The target is a MaoC family dehydratase from Halobacteria.

Target sequence (residues cited without a prefix): MPRRHTLSRMVDYFEDIEVGVRRELGSYRMSDDEIKEFAEQYDPLPIHTDAELASRSRHEGVIASGFHTFAATNRIVTENFKSNLAVIAGLGIDDLRWYNPVRPEDTLTAEMEVLEKRTSESDPNRGIFRLDVTASNQDGDDVISFVDTGMVEVRETP

Starting antibody Fv (heavy chain H: and light chain L:, each numbered sequentially): VH: EVQLVQSGAEVKKPGESLKISCKGSGYKSTRQRMGWVRQMPGKGLEWMGDINLRRSFITYSEKFKVQVTISADKSISTAYLQWSSLKASDTAMYYCARNNVIKSKGLGRTIQYWGQGTLVTVSS VL: DIVMTQTPLSLSVTPGQPASISCRSSQSVLEGKTNTHLHWYLQKPGQSPQLLIYKVSNRFSGVPDRFSGSGSGTDFTLKISRVEAEDVGVYYCSQSLNGRYTFGQGTKVEIK

A model of the two together, with the target as the first chain:
Amino acid sequence: MPRRHTLSRMVDYFEDIEVGVRRELGSYRMSDDEIKEFAEQYDPLPIHTDAELASRSRHEGVIASGFHTFAATNRIVTENFKSNLAVIAGLGIDDLRWYNPVRPEDTLTAEMEVLEKRTSESDPNRGIFRLDVTASNQDGDDVISFVDTGMVEVRETP
Amino acid sequence: EVQLVQSGAEVKKPGESLKISCKGSGYKSTRQRMGWVRQMPGKGLEWMGDINLRRSFITYSEKFKVQVTISADKSISTAYLQWSSLKASDTAMYYCARNNVIKSKGLGRTIQYWGQGTLVTVSS
Amino acid sequence: DIVMTQTPLSLSVTPGQPASISCRSSQSVLEGKTNTHLHWYLQKPGQSPQLLIYKVSNRFSGVPDRFSGSGSGTDFTLKISRVEAEDVGVYYCSQSLNGRYTFGQGTKVEIK
């Protein structure tokens, strides 16, 4: 019977989102190999790719690309929150800020808070939500924060 | 070192307004969240709500949502708790409180830091 | 709201003897698979509350090892192996699931 697959694919909708909910979402380890591989493709500055050159930098070693830190944080949010929603699209990222460098083998932990939800002005059968997201390293130092705005299905349309 | 310093004790009459404050210092985290906890005389602790200072986003306990206003001035790292019209039943100790993740992800939404308390006495 | 119920509400203990405080939550305080948002605070006479135990069984920095926490599901326990005079005060269990806090009624611990 297909019910088992249906249950494993059940998602939440606009109506199931509660403003003010706070979640500790989980963690992700930023390995040395991963940092260098990402940077070689997407942000190939020597401070992200070359241990010897990076050791002479102000950072005194390799640090992750800020775009990698954002992508890893988004992975945590997706796995622990957005994948359980009937998400239609991402609409934007606001106030993206990096605070501290991410170093090889750092573990990022993300938290979120639902700031807002509203029906779309152009289509009341679609909802908009806004999330406050912050990630910190194993020492409790913040590394990144942003506001994530997305679009989600309304559960039922007549 | 994280410190939460509250404004001093208040003696008020029913119907008067009041605004008390809590100034935080020594934060490393950008997650500057300040909350309020009430303790009525001889009673236990009641969380009233908190404010995310960076986003100016306020969450209230359902019990307190219409009874008080929480606000902040993030430029001076100060949160406020305000009544428009005090009642005798508002007589209580009010603690400001902060939950913060410092040095360990296991400490998440605990209240690690507490102010010294502000005693509010409302009597005719 | 998640209701936290403590028993007993008052406890009178001979110095050096153990003490045990129970806390029951009206529903699960588990987030995800392993993150149980159950904590214990102590309010000593005339002082602000202080964190003792976080996430069921973890002692906060500076808390003596005579304090231990345990439990699962909706049933939790704080134990003091040997009560000392400095342990007097009111003990509160608390939950913080979803960033919305509730406290138990408190358990007053006294030395007799």
């Amino acid at each position: 019977m297909p019910r088992r697959h249906t249950l494993s694919r059940m998602v939440d909708y606009f109506e199931d989102i509660e403003v003010g909910v706070r979640r500790e979402l989980g963690s992700y380890r930023m390995s040395d190999d991963e940092i260098k591989e990402f940077a070689e493709q997407y942000d190939p500055l020597p401070i992200h790719t070359d241990a010897e050159l990076a050791s002479r930098s102000r950072h005194e070693g390799v640090i992750a690309s800020g775009f990698h830190t954002f992508a890893a944080t988004n992975r945590i949010v997706t796995e622990n929150f957005k994948s359980n929603l009937a998400v239609i699209a991402g609409l934007g990222i606001d106030d993206l800020r990096w605070y501290n460098p991410v170093r090889p083998e750092d573990t990022l932990t993300a938290e979120m808070e639902v700031l807002e939800k509203r029906t779309s002005e152009s289509d009341p059968n679609r909802g908009i939500f806004r999330l406050d997201v912050t990630a910190s390293n194993q020492d409790g130092d913040d590394v990144i924060s942003f506001v994530d705005t997305g679009m989600v299905e309304v559960r039922e349309t007549p | 070192e994280v410190q939460l310093v509250q404004s001093g004790a208040e003696v008020k009459k029913p119907g008067e307004s009041l605004k008390i404050s809590c100034k935080g210092s020594g934060y490393k985290s950008t997650r500057q969240r300040m909350g309020w906890v009430r303790q009525m005389p001889g009673k236990g602790l009641e969380w009233m709500g908190d404010i995310n200072l960076r986003r100016s986003f306020i969450t209230y306990s359902e019990k307190f949502k219409v009874q008080v206003t929480i606000s902040a001035d993030k430029s001076i790292s100060t949160a406020y708790l305000q009544w428009s019209s005090l009642k005798a039943s508002d007589t209580a100790m009010y603690y400001c409180a902060r939950n913060n993740v410092i040095k360990s992800k296991g400490l998440g939404r605990t209240i690690q830091y507490w102010g010294q308390g502000t005693l509010v006495t409302v009597s005719s | 709201d998640i209701v936290m119920t403590q028993t007993p509400l008052s406890l009178s203990v001979t110095p050096g003897q153990p003490a045990s405080i129970s806390c029951r939550s009206s529903q699960s305080v588990l987030e995800g698979k392993t993150n149980t948002h159950l904590h214990w605070y102590l309010q000593k006479p005339g002082q602000s509350p202080q964190l003792l135990i976080y996430k069921v069984s973890n002692r906060f920095s500076g808390v003596p090892d005579r304090f231990s926490g345990s439990g699962s599901g909706t049933d939790f326990t704080l134990k003091i192996s040997r009560v000392e005079a400095e342990d007097v005060g009111v003990y509160y269990c608390s939950q913080s699931l979803n960033g919305r806090y509730t406290f138990g009624q408190g358990t007053k611990v006294e030395i007799k």

All structures and effects on binding described here are computed, so they are plausible estimates rather than measurements.

What does H:Thr30Ile/H:Arg33Tyr do in CDR-H1 of the starting design?

Result: The candidate outperforms the start in silico and becomes the incumbent. H:Ile30 gives up threonine's side-chain hydrogen bond to Asp142, keeps the backbone bond, and extends its packing from Tyr99 to Thr134 and Asp142. H:Arg33 forms a salt bridge with Glu113 but lies against the like-charged Arg22, whereas tyrosine rests on both and hydrogen-bonds to Glu113. Broader packing and less repulsion could each help, but their shares cannot be separated.

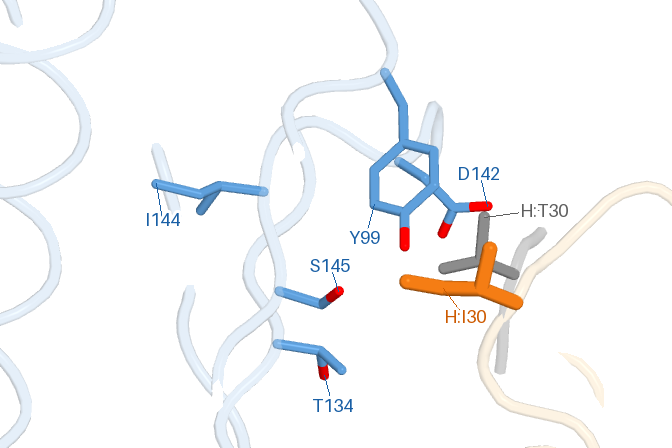
H:Thr30Ile, with the old side chain in gray, the new one in orange, and target residues including Tyr99, Thr134 and Asp142 in blue. In every panel, a dashed line is a polar contact in that particular model; the text counts only contacts that most of the models share.

How does H:Arg109Leu fare in CDR-H3?

Result: It is predicted to stabilize the complex and is carried forward. The arginine lies against Arg22 and Glu24, with a backbone hydrogen bond to the latter. Leucine keeps only the Arg22 contact, while L:Arg100 gains a hydrogen bond to the Val19 backbone. A likely benefit is that leucine covers Arg22 without bringing a second positive charge close.

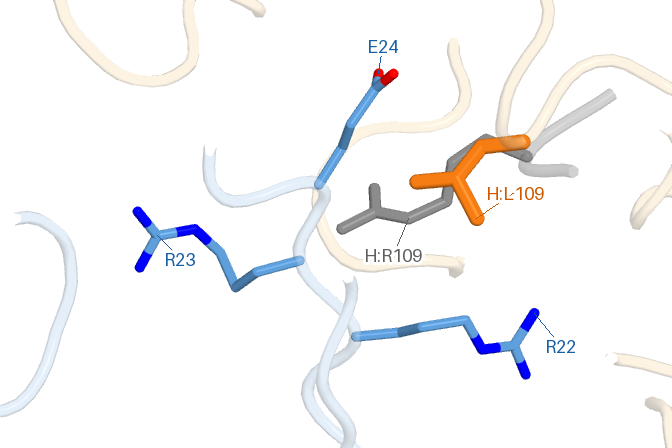
H:Arg109Leu beside target residues Arg22, Arg23 and Glu24.

What about H:Lys105Tyr in the same loop?

Result: No change in binding is predicted, and the incumbent stays. Lysine only grazes Ser27, while tyrosine lies against Glu24, Gly26 and Thr109 and hydrogen-bonds to the Glu24 backbone. The contacts do not explain why this fuller fit brings no gain.

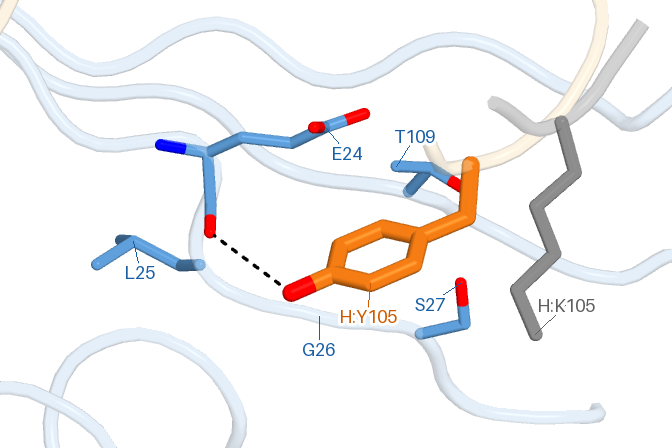
H:Lys105Tyr with target residues Glu24, Gly26, Ser27 and Thr109.

What follows from H:Lys28Arg/L:Tyr101His, in CDR-H1 and CDR-L3?

Result: The pair is predicted to be harmless but no help, and is not kept. Either basic residue at H:28 merely brushes Asp142, and histidine loses the tyrosine's faint contact with Arg22. L:Arg100 also lets go of Glu18 and Val19, which suggests that these peripheral contacts matter little.

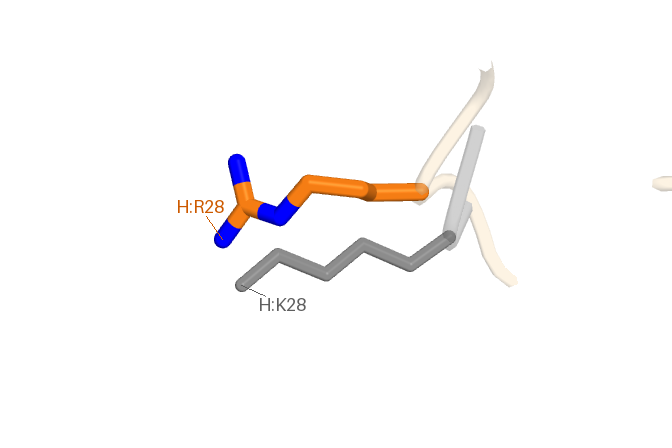
H:Lys28Arg, with no target residue near enough to be drawn.

How does the complex respond to L:His37Tyr in CDR-L1?

Result: This mutation is predicted to be helpful and joins the incumbent. Histidine scarcely reaches Glu24, whereas the longer tyrosine presses against it and forms a hydrogen bond. L:Glu31 and L:Asn35 lose their own hydrogen bonds to that residue, so a well-placed phenol seems to be worth more than the contacts it displaces.

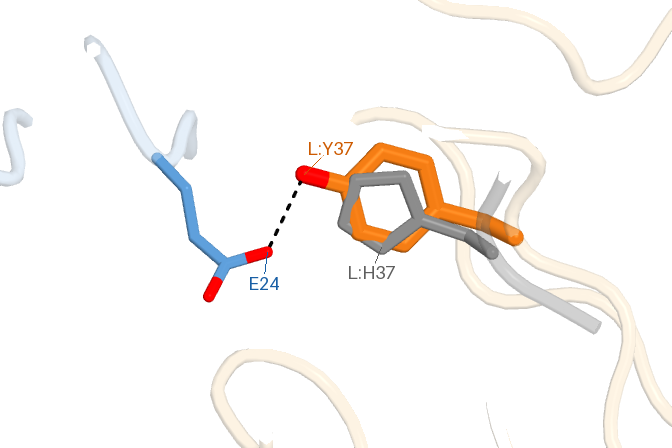
L:His37Tyr next to target residue Glu24.

What happens with H:Arg31Ile/H:Arg55Asn, in CDR-H1 and CDR-H2?

Result: The candidate underperforms by a wide margin in silico and is dropped. Isoleucine preserves the Thr134 contact of H:Arg31 but loses its salt bridges to Glu111 and Asp142 and its bond to the Gly140 backbone. Asparagine offers just a hydrogen bond to Asp132, where H:Arg55 pairs with Asp95 and Asp132 and leans on Leu115. This acidic surface appears to favor positive partners, though the loss cannot be divided between the mutations.

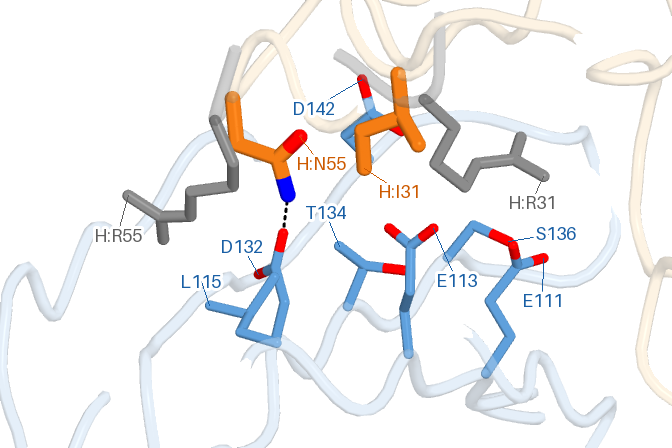
H:Arg31Ile/H:Arg55Asn among target residues Glu111, Leu115, Asp132, Thr134 and Asp142.

What is the effect of H:Arg54Gly/H:Gly108Leu, in CDR-H2 and CDR-H3?

Result: The pair is predicted to destabilize the complex, so neither mutation is kept. Glycine at H:54 removes a salt bridge to Asp132. Leucine at H:108 exchanges a backbone hydrogen bond to Glu24 for packing against Glu24 and Glu111, and H:Arg31 shifts from Asp142 to Asp132. The cost could come from the missing charge, a looser CDR-H2, or a nonpolar group placed against carboxylates.

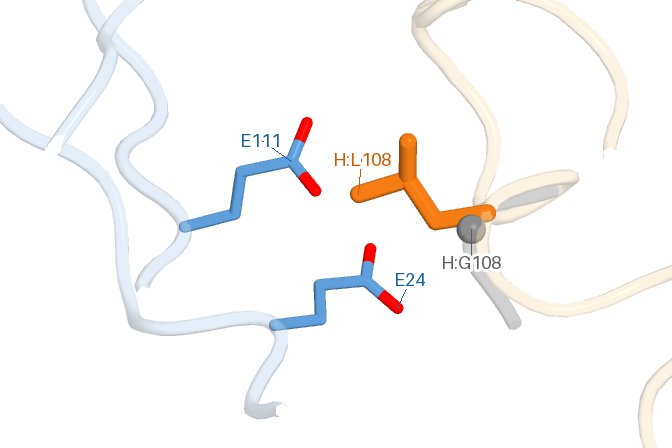
H:Gly108Leu with target residues Glu24 and Glu111.

What does H:Arg55Thr do on its own?

Result: It is predicted to be harmful, and the arginine stays. Threonine touches Asp132 but cannot replace the salt bridges to Asp95 and Asp132 or the contact with Leu115. Nearby, H:Asn52 loses its hydrogen bond to Asp132. This single mutation suggests that reach and positive charge matter at H:55.

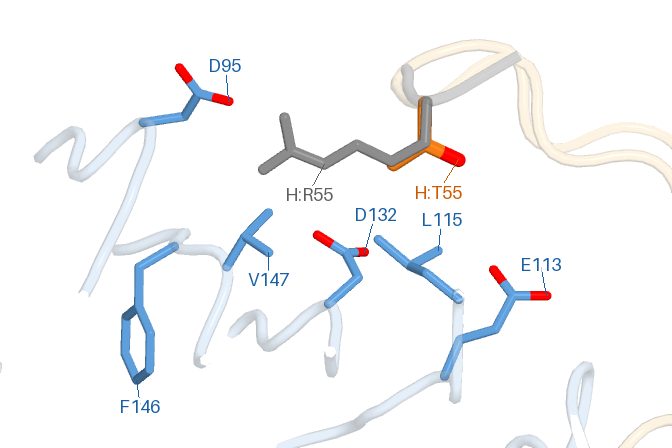
H:Arg55Thr facing target residues Asp95, Leu115, Asp132 and Val147.

How does the charge reversal H:Asp50Lys play out in CDR-H2?

Result: The candidate ties with the incumbent in silico and is set aside. Aspartate forms a salt bridge with Arg22, and lysine forms one with Glu113 instead, while CDR-H3 gains hydrogen bonds to Arg22 and Glu24. With opposite target charges so close together, either sign can apparently find a partner.

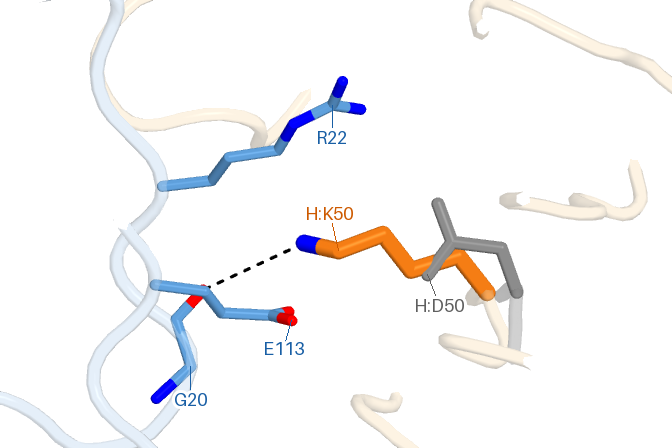
H:Asp50Lys near target residues Gly20, Arg22 and Glu113.

Where does L:Tyr37Asn/L:Asn98Met, in CDR-L1 and CDR-L3, leave the design?

Result: The pair is predicted to destabilize the complex severely and is discarded. The short asparagine at L:37 loses both the hydrogen bond and the packing that tyrosine offers Glu24. Methionine at L:98 keeps the Val21 contact and the main-chain bond to Arg22, but only rests against Arg23 instead of hydrogen-bonding to it. Given the earlier gain from L:Tyr37, its removal probably contributes, although the methionine may carry a cost too.

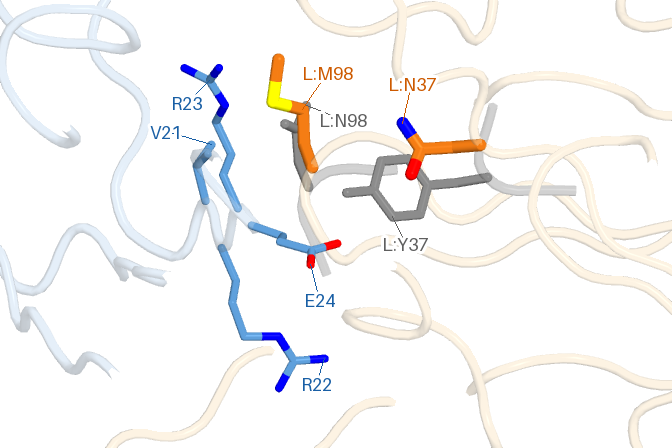
L:Tyr37Asn/L:Asn98Met along target residues Val21, Arg22, Arg23 and Glu24.

What comes of H:Ile30Pro in CDR-H1?

Result: Predicted binding is about the same, and isoleucine is retained. Proline gives up the packing on Tyr99 and Thr134 and the backbone bond to Asp142, which it now only skims. H:Arg54 leaves Asp132 to engage Tyr99 and Thr134, which may compensate. H:Gly108 also loses its bond to Glu24, so that contact looks dispensable.

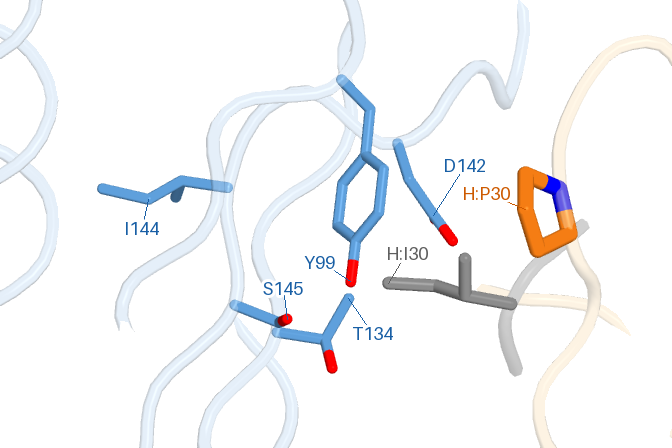
H:Ile30Pro with target residues Tyr99, Thr134 and Asp142.

How does H:Ile102Tyr in CDR-H3 compare?

Result: It neither outperforms nor underperforms the incumbent in silico, and is not adopted. Isoleucine makes only glancing contact with Gly140, and tyrosine finds no lasting partner. A larger ring presumably adds little where it does not engage the target.

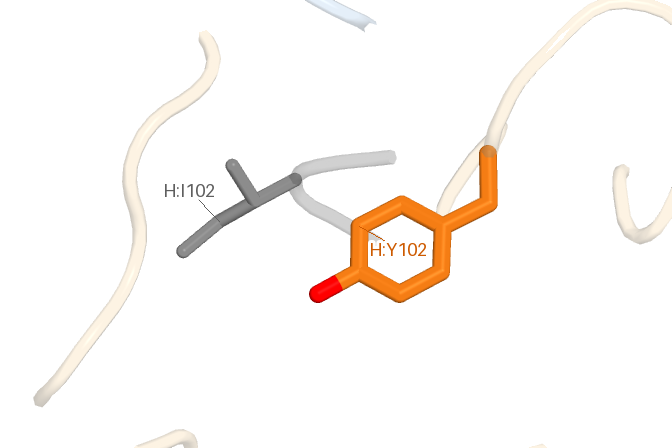
H:Ile102Tyr, with the old binder laid onto the new pose and no target residue near enough to be drawn.

What about H:Tyr33Asp/H:Gly108His, in CDR-H1 and CDR-H3?

Result: This combination is predicted to be very harmful, and the incumbent stands. Aspartate gains a salt bridge to Arg22, but puts a negative charge beside Glu113, where tyrosine packs and hydrogen-bonds. Histidine replaces glycine's backbone bond to Glu24 with packing against Arg23, Glu24 and Glu111, while L:Tyr37 loses its hold on Glu24. Repulsion at Glu113 and crowding around Glu24 are both plausible causes. Both candidates with a bulky H:108 disturb L:Tyr37, but neither tests that position alone.

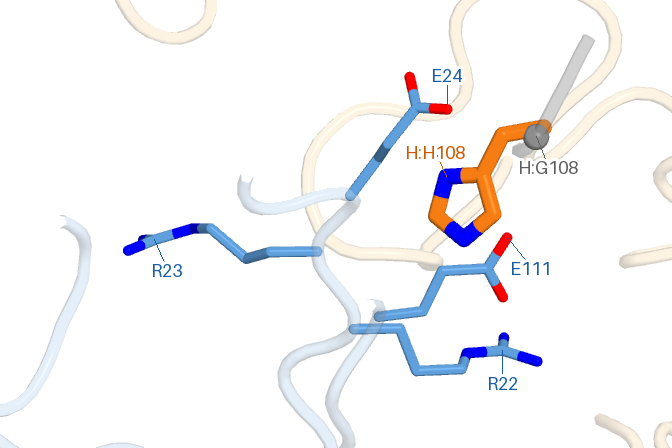
H:Gly108His beside target residues Arg22, Arg23, Glu24 and Glu111.

What happens when CDR-H3 takes H:Ile102Asn/H:Lys103Ser?

Result: The candidate outperforms the incumbent in silico and replaces it. Asparagine at H:102 remains on the fringe, just brushing Glu111 and Gly140. The larger change is at H:103, where lysine hardly reaches Asp139 but serine nestles against Glu24 and Glu111, hydrogen-bonds to both, and adds a backbone bond to Glu111. H:Ser104 also gains a bond to the Asn137 backbone. The pair seems to let the loop settle closer to the target's strands.

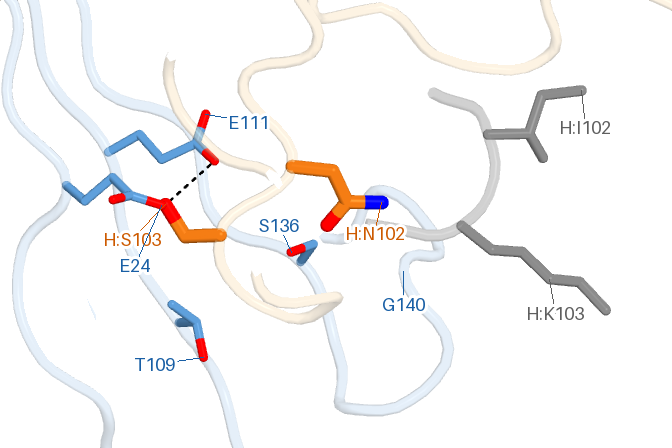
H:Ile102Asn/H:Lys103Ser near target residues Glu24, Glu111 and Gly140, with the old binder laid onto the new pose.

What does H:Lys105Arg do in this loop?

Result: The mutation is predicted to be neutral, so lysine stays. Lysine now rests on Asp139, while arginine keeps the charge but only grazes Gln138 and Asp139. Together with the earlier tyrosine, this suggests that H:105 is a tolerant position.

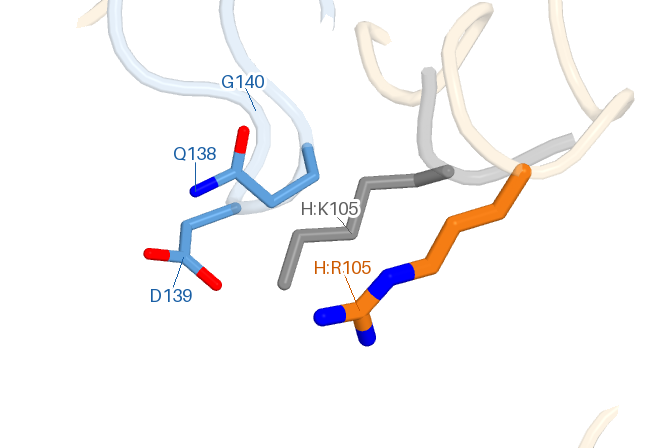
H:Lys105Arg next to target residues Gln138, Asp139 and Gly140.

How does H:Ser103Ala fare, also in CDR-H3?

Result: It is predicted to be harmless without improving on serine, which is kept. Alanine still fits against Glu24 and Glu111 but makes none of serine's hydrogen bonds, and L:Arg100 gains a salt bridge to Glu18. The hydroxyl therefore looks optional, and small size may be what suits this position.

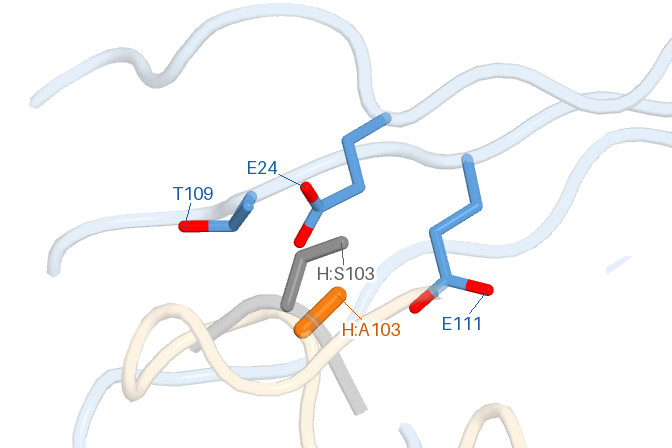
H:Ser103Ala with target residues Glu24, Thr109 and Glu111.

What follows from H:Tyr33Arg, which restores the starting residue in CDR-H1?

Result: The candidate draws level with the incumbent in silico, and tyrosine remains. Arginine again pairs with Glu113 while lying against the like-charged Arg22. H:Asp50 loses its salt bridge to Arg22, and L:Tyr101 gains a hydrogen bond to it, so gains and losses may cancel. The gain from H:Thr30Ile/H:Arg33Tyr thus cannot simply be credited to tyrosine, although the surrounding residues have changed since then.

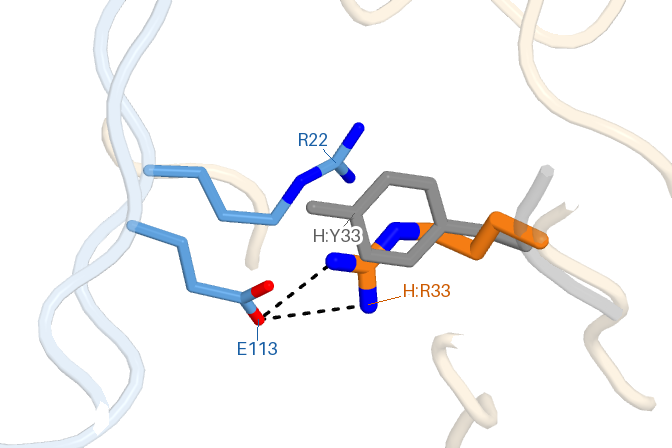
H:Tyr33Arg beside target residues Arg22 and Glu113.

Which design is the best overall?

The last incumbent carries H:Thr30Ile/H:Arg33Tyr/H:Ile102Asn/H:Lys103Ser/H:Arg109Leu/L:His37Tyr. It far outperforms the start in silico, and its interface is predicted with confidence.

Final antibody Fv: VH: EVQLVQSGAEVKKPGESLKISCKGSGYKSIRQYMGWVRQMPGKGLEWMGDINLRRSFITYSEKFKVQVTISADKSISTAYLQWSSLKASDTAMYYCARNNVNSSKGLGLTIQYWGQGTLVTVSS VL: DIVMTQTPLSLSVTPGQPASISCRSSQSVLEGKTNTYLHWYLQKPGQSPQLLIYKVSNRFSGVPDRFSGSGSGTDFTLKISRVEAEDVGVYYCSQSLNGRYTFGQGTKVEIK

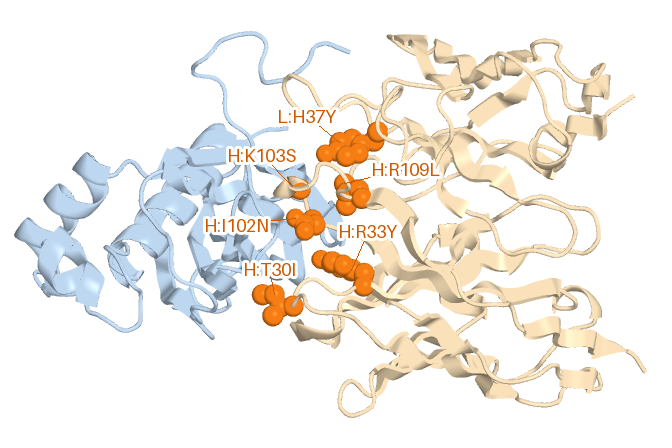
The whole final complex, with the target in pale blue, the binder in pale orange, and the side chains that differ from the start as orange spheres.

What does this target want from a binder?

The predictions favor long, positive side chains facing its acidic surface. The clearest case is H:Arg55, which bridges Asp95 and Asp132. H:Arg31 at Asp142 and H:Arg54 at Asp132 fit the same pattern, though each is changed only alongside another mutation. H:Asn52, H:Phe57 and L:Lys55 also carry the modelled interface but are untested.

Along the target strand from Val21 to Glu24, the predictions favor leucine over arginine at H:109 against Arg22, and a tyrosine at L:37 that can reach and hydrogen-bond to Glu24. L:Asn98 holds the same strand through its main chain. In CDR-H3 they favor a small residue at H:103, serine or alanine, in the company of H:Asn102. At H:33, either tyrosine or arginine can partner Glu113, and H:28, H:30, H:50, H:102, H:105 and L:101 all show some latitude.

The predictions argue against short, neutral replacements for H:Arg55 and against shortening L:Tyr37. On the weaker evidence of paired mutations, they also discourage removing the other two arginines, placing an acid at H:33, or replacing H:Gly108 with a bulky residue. Extra contacts alone do not reliably improve predicted binding, so the charge and size of each side chain appear to be the better guide.